Researcher: A phenylalanine in one of the target's loops marks this site, with a helix nearby. The target is a DUF1508 domain-containing protein from Bacteroidota, possibly just one domain of it.

The target sequence is MILEFTDDEITPIHTKNMKREPTFEIARSRDKKYYWNLKASFGQVLLTSGIYSSKDNCIEGIVLSKESIKNSNFLPQQTTNGEYYIVQISIDCQFLSRSEFYSTKESMEIGLIAIKKCIPIADIFEIL

The starting minibinder, of 84 residues, is SEKKEKRIEFLEGIILDVLQDKDLDEEQKLILYRAILKYVELKVEAGKAGEAKDILERGVEYFKGSSFSKEIKKLEKEIKKYLQ

The predicted pose of the binder on its target:
Amino acid sequence: MILEFTDDEITPIHTKNMKREPTFEIARSRDKKYYWNLKASFGQVLLTSGIYSSKDNCIEGIVLSKESIKNSNFLPQQTTNGEYYIVQISIDCQFLSRSEFYSTKESMEIGLIAIKKCIPIADIFEIL
Amino acid sequence: SEKKEKRIEFLEGIILDVLQDKDLDEEQKLILYRAILKYVELKVEAGKAGEAKDILERGVEYFKGSSFSKEIKKLEKEIKKYLQ
Repeated sequence: MILEFTDDEITPIHTKNMKREPTFEIARSRDKKYYWNLKASFGQVLLTSGIYSSKDNCIEGIVLSKESIKNSNFLPQQTTNGEYYIVQISIDCQFLSRSEFYSTKESMEIGLIAIKKCIPIADIFEIL
Repeated sequence: SEKKEKRIEFLEGIILDVLQDKDLDEEQKLILYRAILKYVELKVEAGKAGEAKDILERGVEYFKGSSFSKEIKKLEKEIKKYLQ
């Protein structure tokens, strides 16, 4: 597993009338590798994966994310600045994805509810 | 402040998403309630209390008949003093 930051921009939240189904969206990184985002019904990026060398590996990462939805698969974290985020790990304790940063614990807690709700129902789409 | 506004908008979207789930257990309902309360606090602190009305109205309907019903209705009424 390769752990890299992407420079892709996070999709901003739009109007409330832009409701859609949650999705795992596969995108290309700057260096032409693959990653996925889990997007909620109103476009929020809930989770961003690490970087995969192939689309097939990225899809396998999504499948593994769908299998890694127990409480023990989600590790609450804090930055040195006191911001909150969640790391998702596989059943083999390998890094899968990271949430957005949250300013409050309450935001992180409801974010985890949204993550666990969206993962099972989200379909895979490729963005390009 | 721009970062703070973006984070509040992100929280709004998550709340709207979770409000669609009618099968939350009691612990999850508490988390949703606390998130709505925090969202309102952040909007009031930003001088944007009027923008919190839609989420509050949805919350009042969502928690109707629950143990949170009284508290969320109080919050809805209290926010009105910031709309004057």

Modeller: That residue is the target's Phe42. The binder's first helix lies against its loop and the target helix around Ile110, where the binder's second helix joins in. Nothing here is measured: every structure and effect on binding is a model's prediction.

Researcher: In the binder's first helix, Arg7 forms a salt bridge with the target's Glu83, touches Phe101 and hydrogen-bonds to Ser103. How does swapping arginine 7 to phenylalanine compare?

Modeller: It probably matches the starting design, which remains the incumbent. The ring rests on the target's Tyr102, Ser103 and Ser107, perhaps replacing polar bonds with comparable packing.

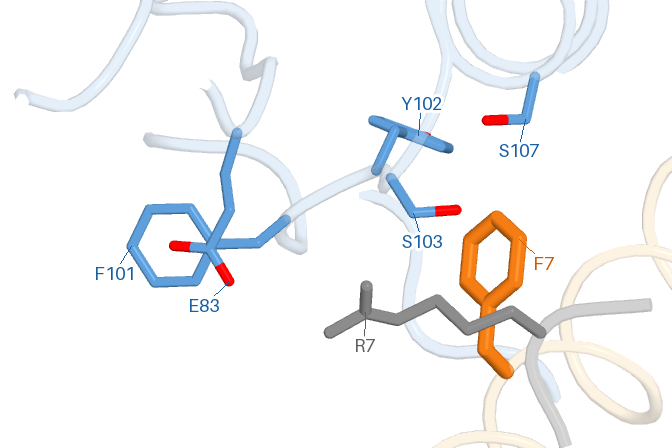
Arginine 7 to phenylalanine, with the old side chain gray, the new one orange, and target residues including Glu83, Tyr102 and Ser103 blue. Each close-up shows one of several predicted models, with close polar atoms joined by dashes; some don't hold up in repeat predictions, and the text doesn't count them.

Researcher: What about glutamate 9 to glutamine with glutamine 20 to leucine? Glu9 has no steady partner, while Gln20 touches the target's Phe42 and hydrogen-bonds to Lys19.

Modeller: Predicted affinity increases, and both swaps enter the incumbent. Leu20 lies against the same target residues, and Gln9 grazes the target's Lys16. Leucine plausibly suits the aromatic ring, though neither swap is isolated.

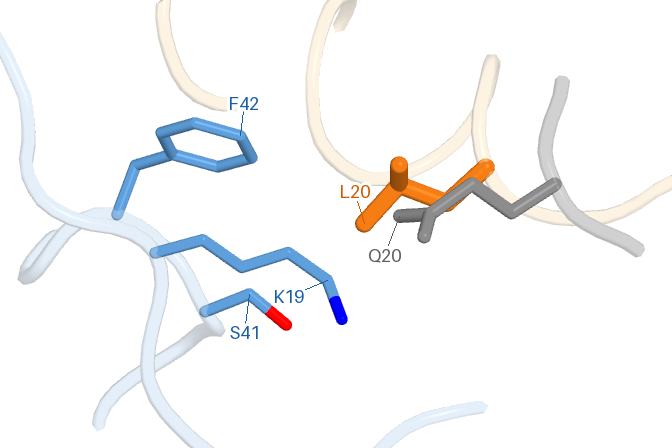
Glutamine 20 to leucine, beside the target's Lys19 and Phe42.

Researcher: Is arginine 7 to isoleucine tolerated alongside isoleucine 55 to glutamine? Arg7 has its original partners, and Ile55, in the third helix, touches the target's Ile13.

Modeller: No, much predicted affinity is lost. Ile7 reaches only the target's Thr104, Gln55 has no steady contact, and the binder's Phe10 leaves Val45 and Glu100. Phenylalanine managed without the salt bridge, so I suspect isoleucine's shape or the loss of hydrophobic Ile55.

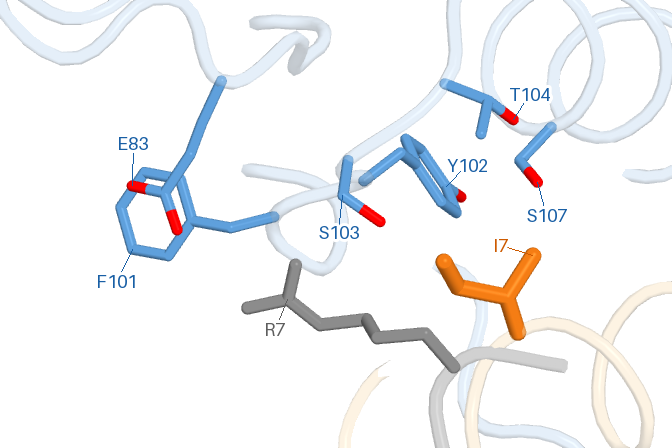
Arginine 7 to isoleucine, near the target's Glu83, Ser103 and Thr104.

Researcher: Would binding suffer with glutamate 57 to arginine, at a third-helix position with no steady target contact?

Modeller: No, it is expected to hold steady, leaving the incumbent in place. Arg57 also finds no partner, which probably makes the charge reversal harmless.

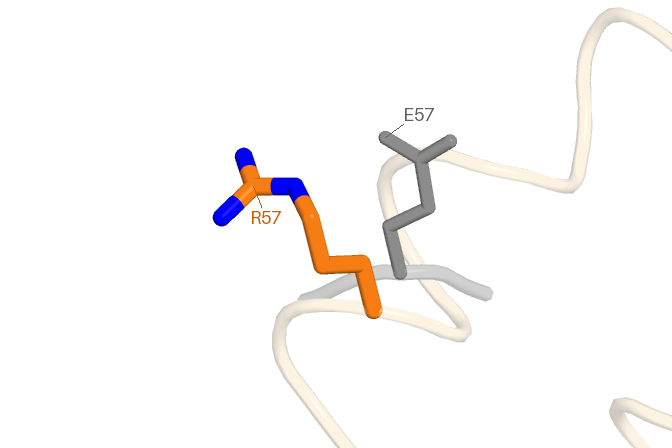
Glutamate 57 to arginine, with no target residue close enough to show.

Researcher: Is binding stronger or weaker with phenylalanine 10 to leucine and isoleucine 14 to asparagine? Phe10 sits against the target's Gln44, Val45, Glu100 and Tyr102, and Ile14 against Ile110 and Gly111.

Modeller: Far weaker, by prediction, and the binder finds no reliable placement. Shrinking one central hydrophobic residue while making its neighbour polar may remove too much packing.

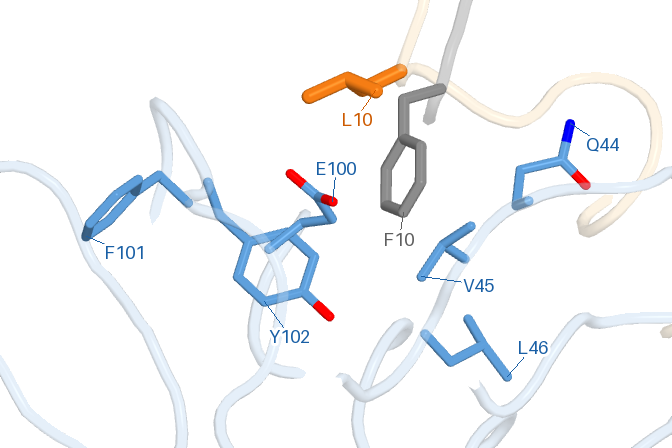
Phenylalanine 10 to leucine, laid onto the earlier pose near the target's Gln44, Val45 and Tyr102.

Researcher: How does glutamate 12 to tryptophan with aspartate 17 to methionine compare? Glu12 touches the target's Ile13, while Asp17 touches Ala40 and hydrogen-bonds to Ser41's side chain and backbone.

Modeller: It probably underperforms the incumbent. Trp12 still touches Ile13, but Met17 turns to the target's Ala114 and Cys118. Losing the Ser41 bonds is a plausible cost, although the bulky tryptophan could contribute.

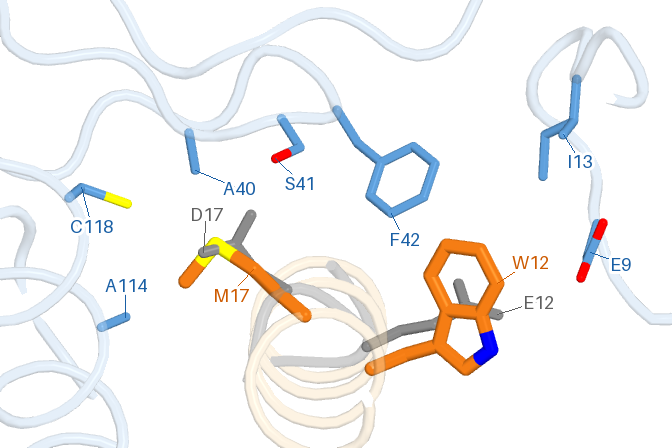
Aspartate 17 to methionine and glutamate 12 to tryptophan, with the target's Ile13, Ser41 and Cys118.

Researcher: What does aspartate 17 to glutamate do alone, at that same Ala40 and Ser41 contact?

Modeller: Computed affinity increases, making this the incumbent. Glu17 keeps the Ser41 hydrogen bonds and the Ala40 contact, and also reaches the target's Cys118. The extra methylene seems to add packing while the carboxylate still holds the loop.

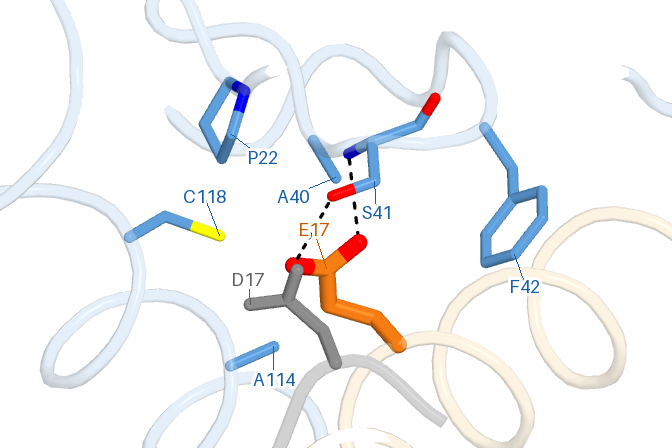
Aspartate 17 to glutamate, with the target's Ala40, Ser41 and Cys118.

Researcher: Are leucine 11 to aspartate and aspartate 54 to glutamine tolerated together? Leu11 rests on the target's Ser107, and Asp54 now has no steady partner.

Modeller: No, predicted affinity is lost. Asp11 hydrogen-bonds to the target's Ser103 and Ser107, and Gln54 brushes Ile13 and Asn17. The binder shifts, taking its Ile14 off Ala114 and Ile15 off Ile110. The new bonds may not repay burying a charge, though either swap could be responsible.

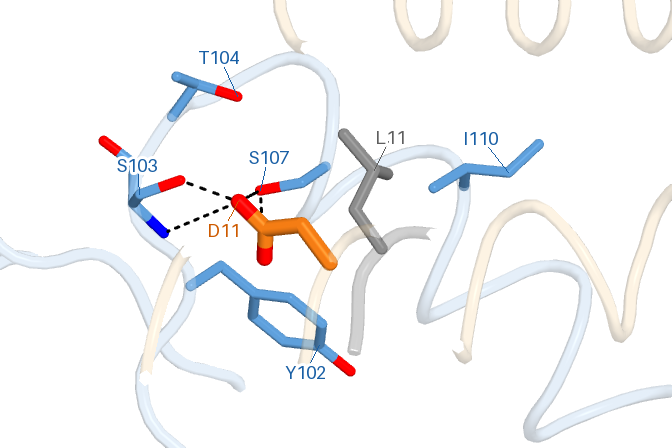
Leucine 11 to aspartate, near the target's Ser103 and Ser107.

Researcher: Would isoleucine 14 to asparagine with arginine 58 to glutamine hurt binding? Ile14 now contacts the target's Gln44, Ile110 and Ala114, while Arg58, in the third helix, has no steady contact.

Modeller: No, modelled binding holds steady, and the incumbent stays. In a shifted pose, Asn14 hydrogen-bonds to Gln44 and touches Gly111 and Ala114, while Gln58 skims the target's Lys16. The binder's Gly13 backbone also bonds to Gln44, so polar contacts may offset lost packing.

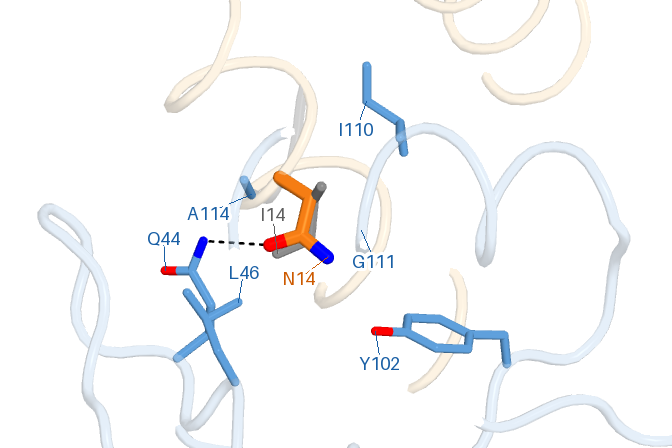
Isoleucine 14 to asparagine, among the target's Gln44, Ile110 and Ala114.

Researcher: Is arginine 58 to glutamine alone, at that unpartnered position, stronger or weaker?

Modeller: Neither; the prediction is about equal, so it is not kept. Gln58 makes no steady contact, suggesting that it was not masking a cost from Asn14.

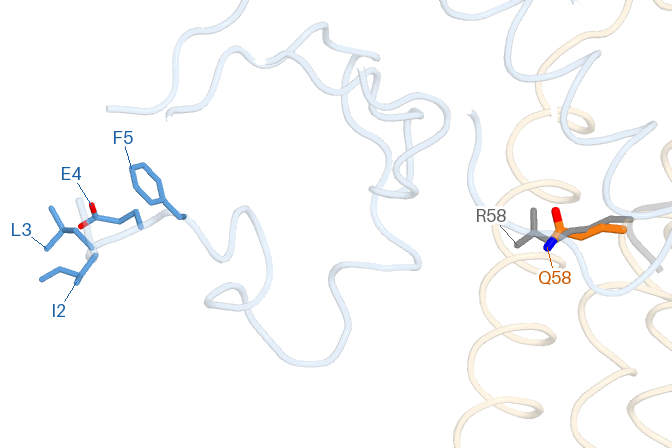
Arginine 58 to glutamine, near the target's Ile2 through Phe5.

Researcher: How does isoleucine 14 to asparagine compare when paired with glutamate 76 to phenylalanine? Ile14 has the same partners, and Glu76, in the fourth helix, has none.

Modeller: It probably matches the incumbent, which stays. The shift and the Gln44 bonds recur, while Phe76 finds no target partner. Asn14's tolerance points to Phe10 in the earlier double swap, though that design also had Asp17.

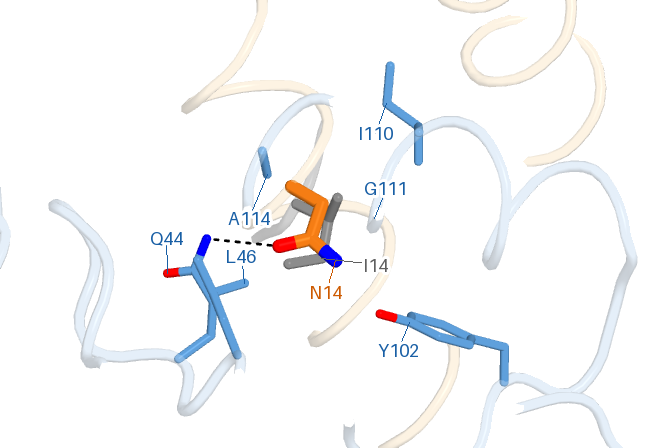
Isoleucine 14 to asparagine, with the target's Gln44, Gly111 and Ala114.

Researcher: In the second helix, Gln28 touches the target's Ile113. What is the effect of glutamine 28 to glutamate?

Modeller: There is no discernible effect on predicted affinity, so Gln28 stays. Glu28 keeps Ile113 and adds a salt bridge to the target's Lys117. Water may compete too well for that pairing to matter.

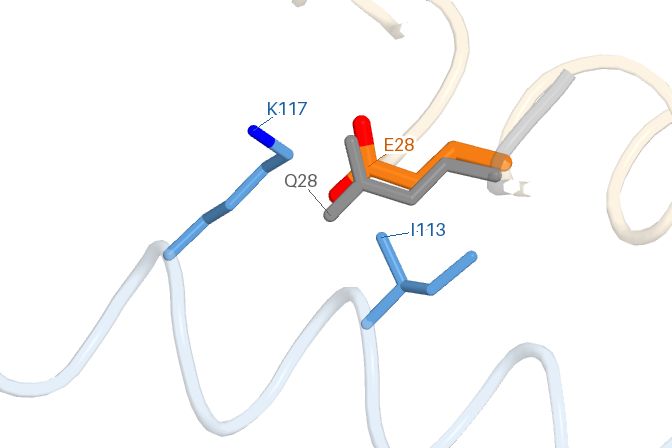
Glutamine 28 to glutamate, beside the target's Ile113 and Lys117.

Researcher: Is isoleucine 14 to asparagine tolerated with glutamate 61 to histidine? Ile14 again starts against Gln44, Ile110 and Ala114, and Glu61, in the third helix, has no steady target contact.

Modeller: No, predicted affinity falls sharply. The binder takes a different pose, with Asn14 bonded to the target's Gln77 and His61 unpartnered. Given Asn14's tolerance elsewhere, the contacts do not explain this, and His61 is not isolated.

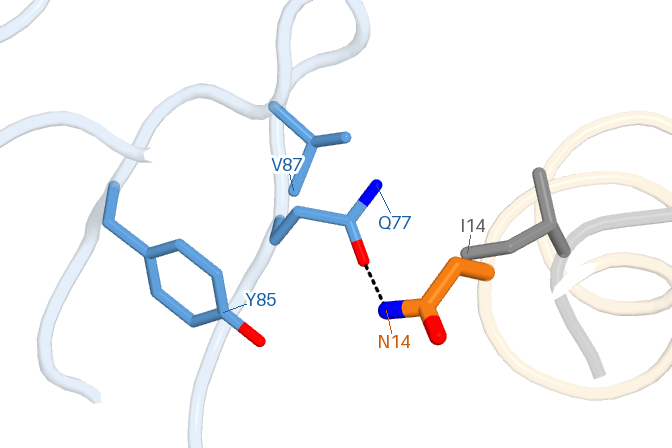
Isoleucine 14 to asparagine, with the old binder laid onto the new pose near the target's Gln77, Tyr85 and Val87.

Researcher: Would binding suffer with arginine 7 to glutamine plus isoleucine 14 to asparagine? Arg7 holds the target's Glu83 and Ser103, and Ile14 has its usual partners.

Modeller: No, it is predicted to hold steady, so the incumbent stands. The pose shifts, Asn14 bonds to Gln44, and Gln7 bonds to the target's Ser103 and the Phe101 backbone while touching Tyr102. Those contacts may stand in for the salt bridge.

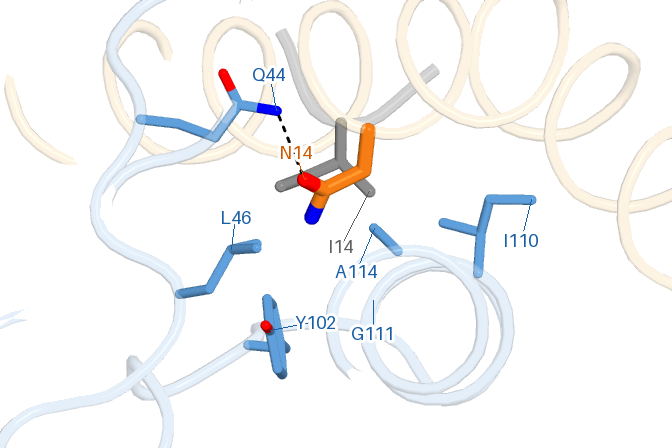
Isoleucine 14 to asparagine, near the target's Gln44, Ile110 and Gly111.

Researcher: Ile31, in the second helix, lies on the target's Glu109, Ile110 and Ile113. Is isoleucine 31 to valine stronger or weaker?

Modeller: About equal in the model, so Ile31 stays. Valine reaches the same residues, suggesting that a smaller branched side chain suffices.

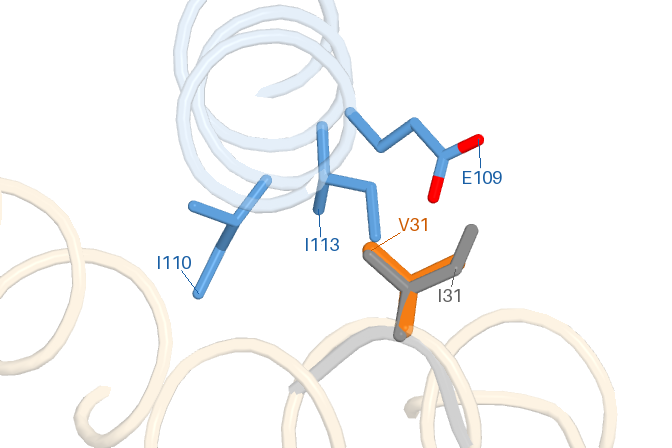
Isoleucine 31 to valine, against the target's Glu109, Ile110 and Ile113.

Researcher: How does phenylalanine 63 to leucine compare, at a third-helix position without steady target contact?

Modeller: It probably matches the incumbent and is not kept. Leu63 stays clear of the target too, and Arg7 loses its Ser103 bond without evident cost.

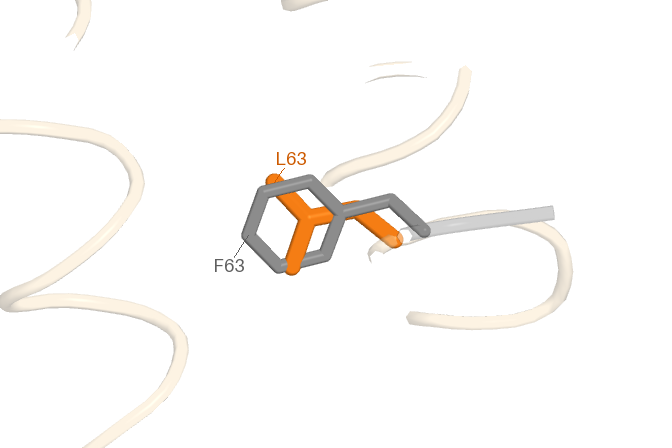
Phenylalanine 63 to leucine, with no target residue within range.

Researcher: What does arginine 58 to lysine do, given that Arg58 has no steady partner?

Modeller: Predicted affinity shows no discernible change, and the incumbent remains. The pose shifts, but Lys58 is likewise unpartnered, so this position seems to contribute little.

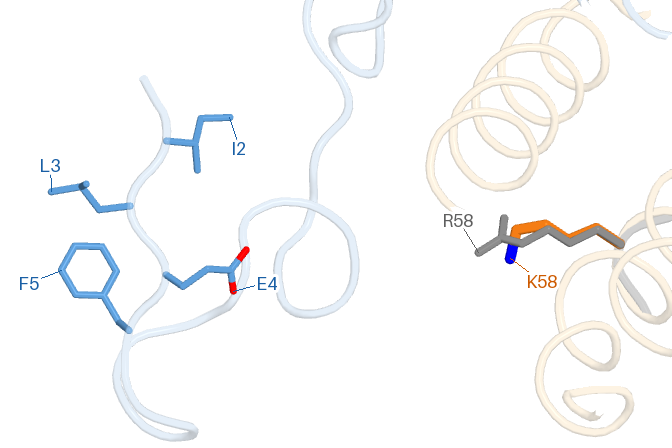
Arginine 58 to lysine, near the target's Ile2 through Phe5.

Researcher: Which design comes out best, and what does this target want?

Modeller: The best carries glutamate 9 to glutamine, aspartate 17 to glutamate and glutamine 20 to leucine. It has a confidently modelled interface and is predicted to bind better than the start.

Its sequence is SEKKEKRIQFLEGIILEVLLDKDLDEEQKLILYRAILKYVELKVEAGKAGEAKDILERGVEYFKGSSFSKEIKKLEKEIKKYLQ

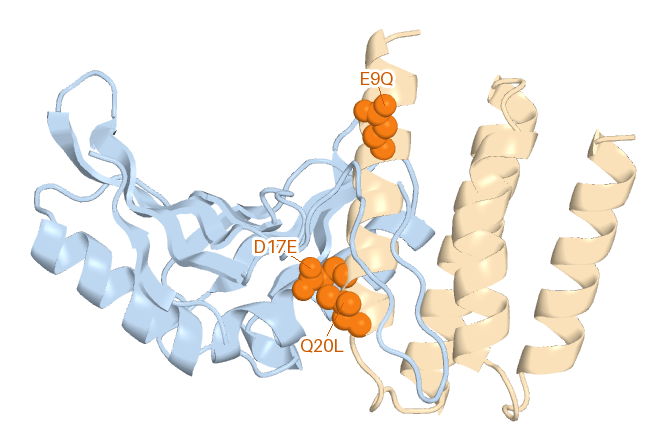
The final complex, with the target pale blue, the binder pale orange and the changed side chains as orange spheres.

Modeller: The predictions most clearly favor glutamate at binder position 17, bonding to the target's Ser41 and reaching Cys118. Less directly, they favor leucine at 20 against Phe42 and an aromatic ring at 10 against Val45 and Tyr102. The binder's Ile14, Ile15, Val18, Ile31 and Ala35 give hydrophobic cover to the target helix around Ile110.

Binder position 7 accepts arginine, phenylalanine or, alongside Asn14, glutamine, and 31 accepts valine. Asparagine at 14 can bond to the target's Gln44, but brings no predicted gain and sometimes accompanies a lost pose. An added salt bridge from 28, or a lone swap at 57, 58 or 63, offers little. The predictions caution against leucine at 10, aspartate at 11, methionine at 17, isoleucine at 7, glutamine at 55 and histidine at 61, although each appears only alongside another swap.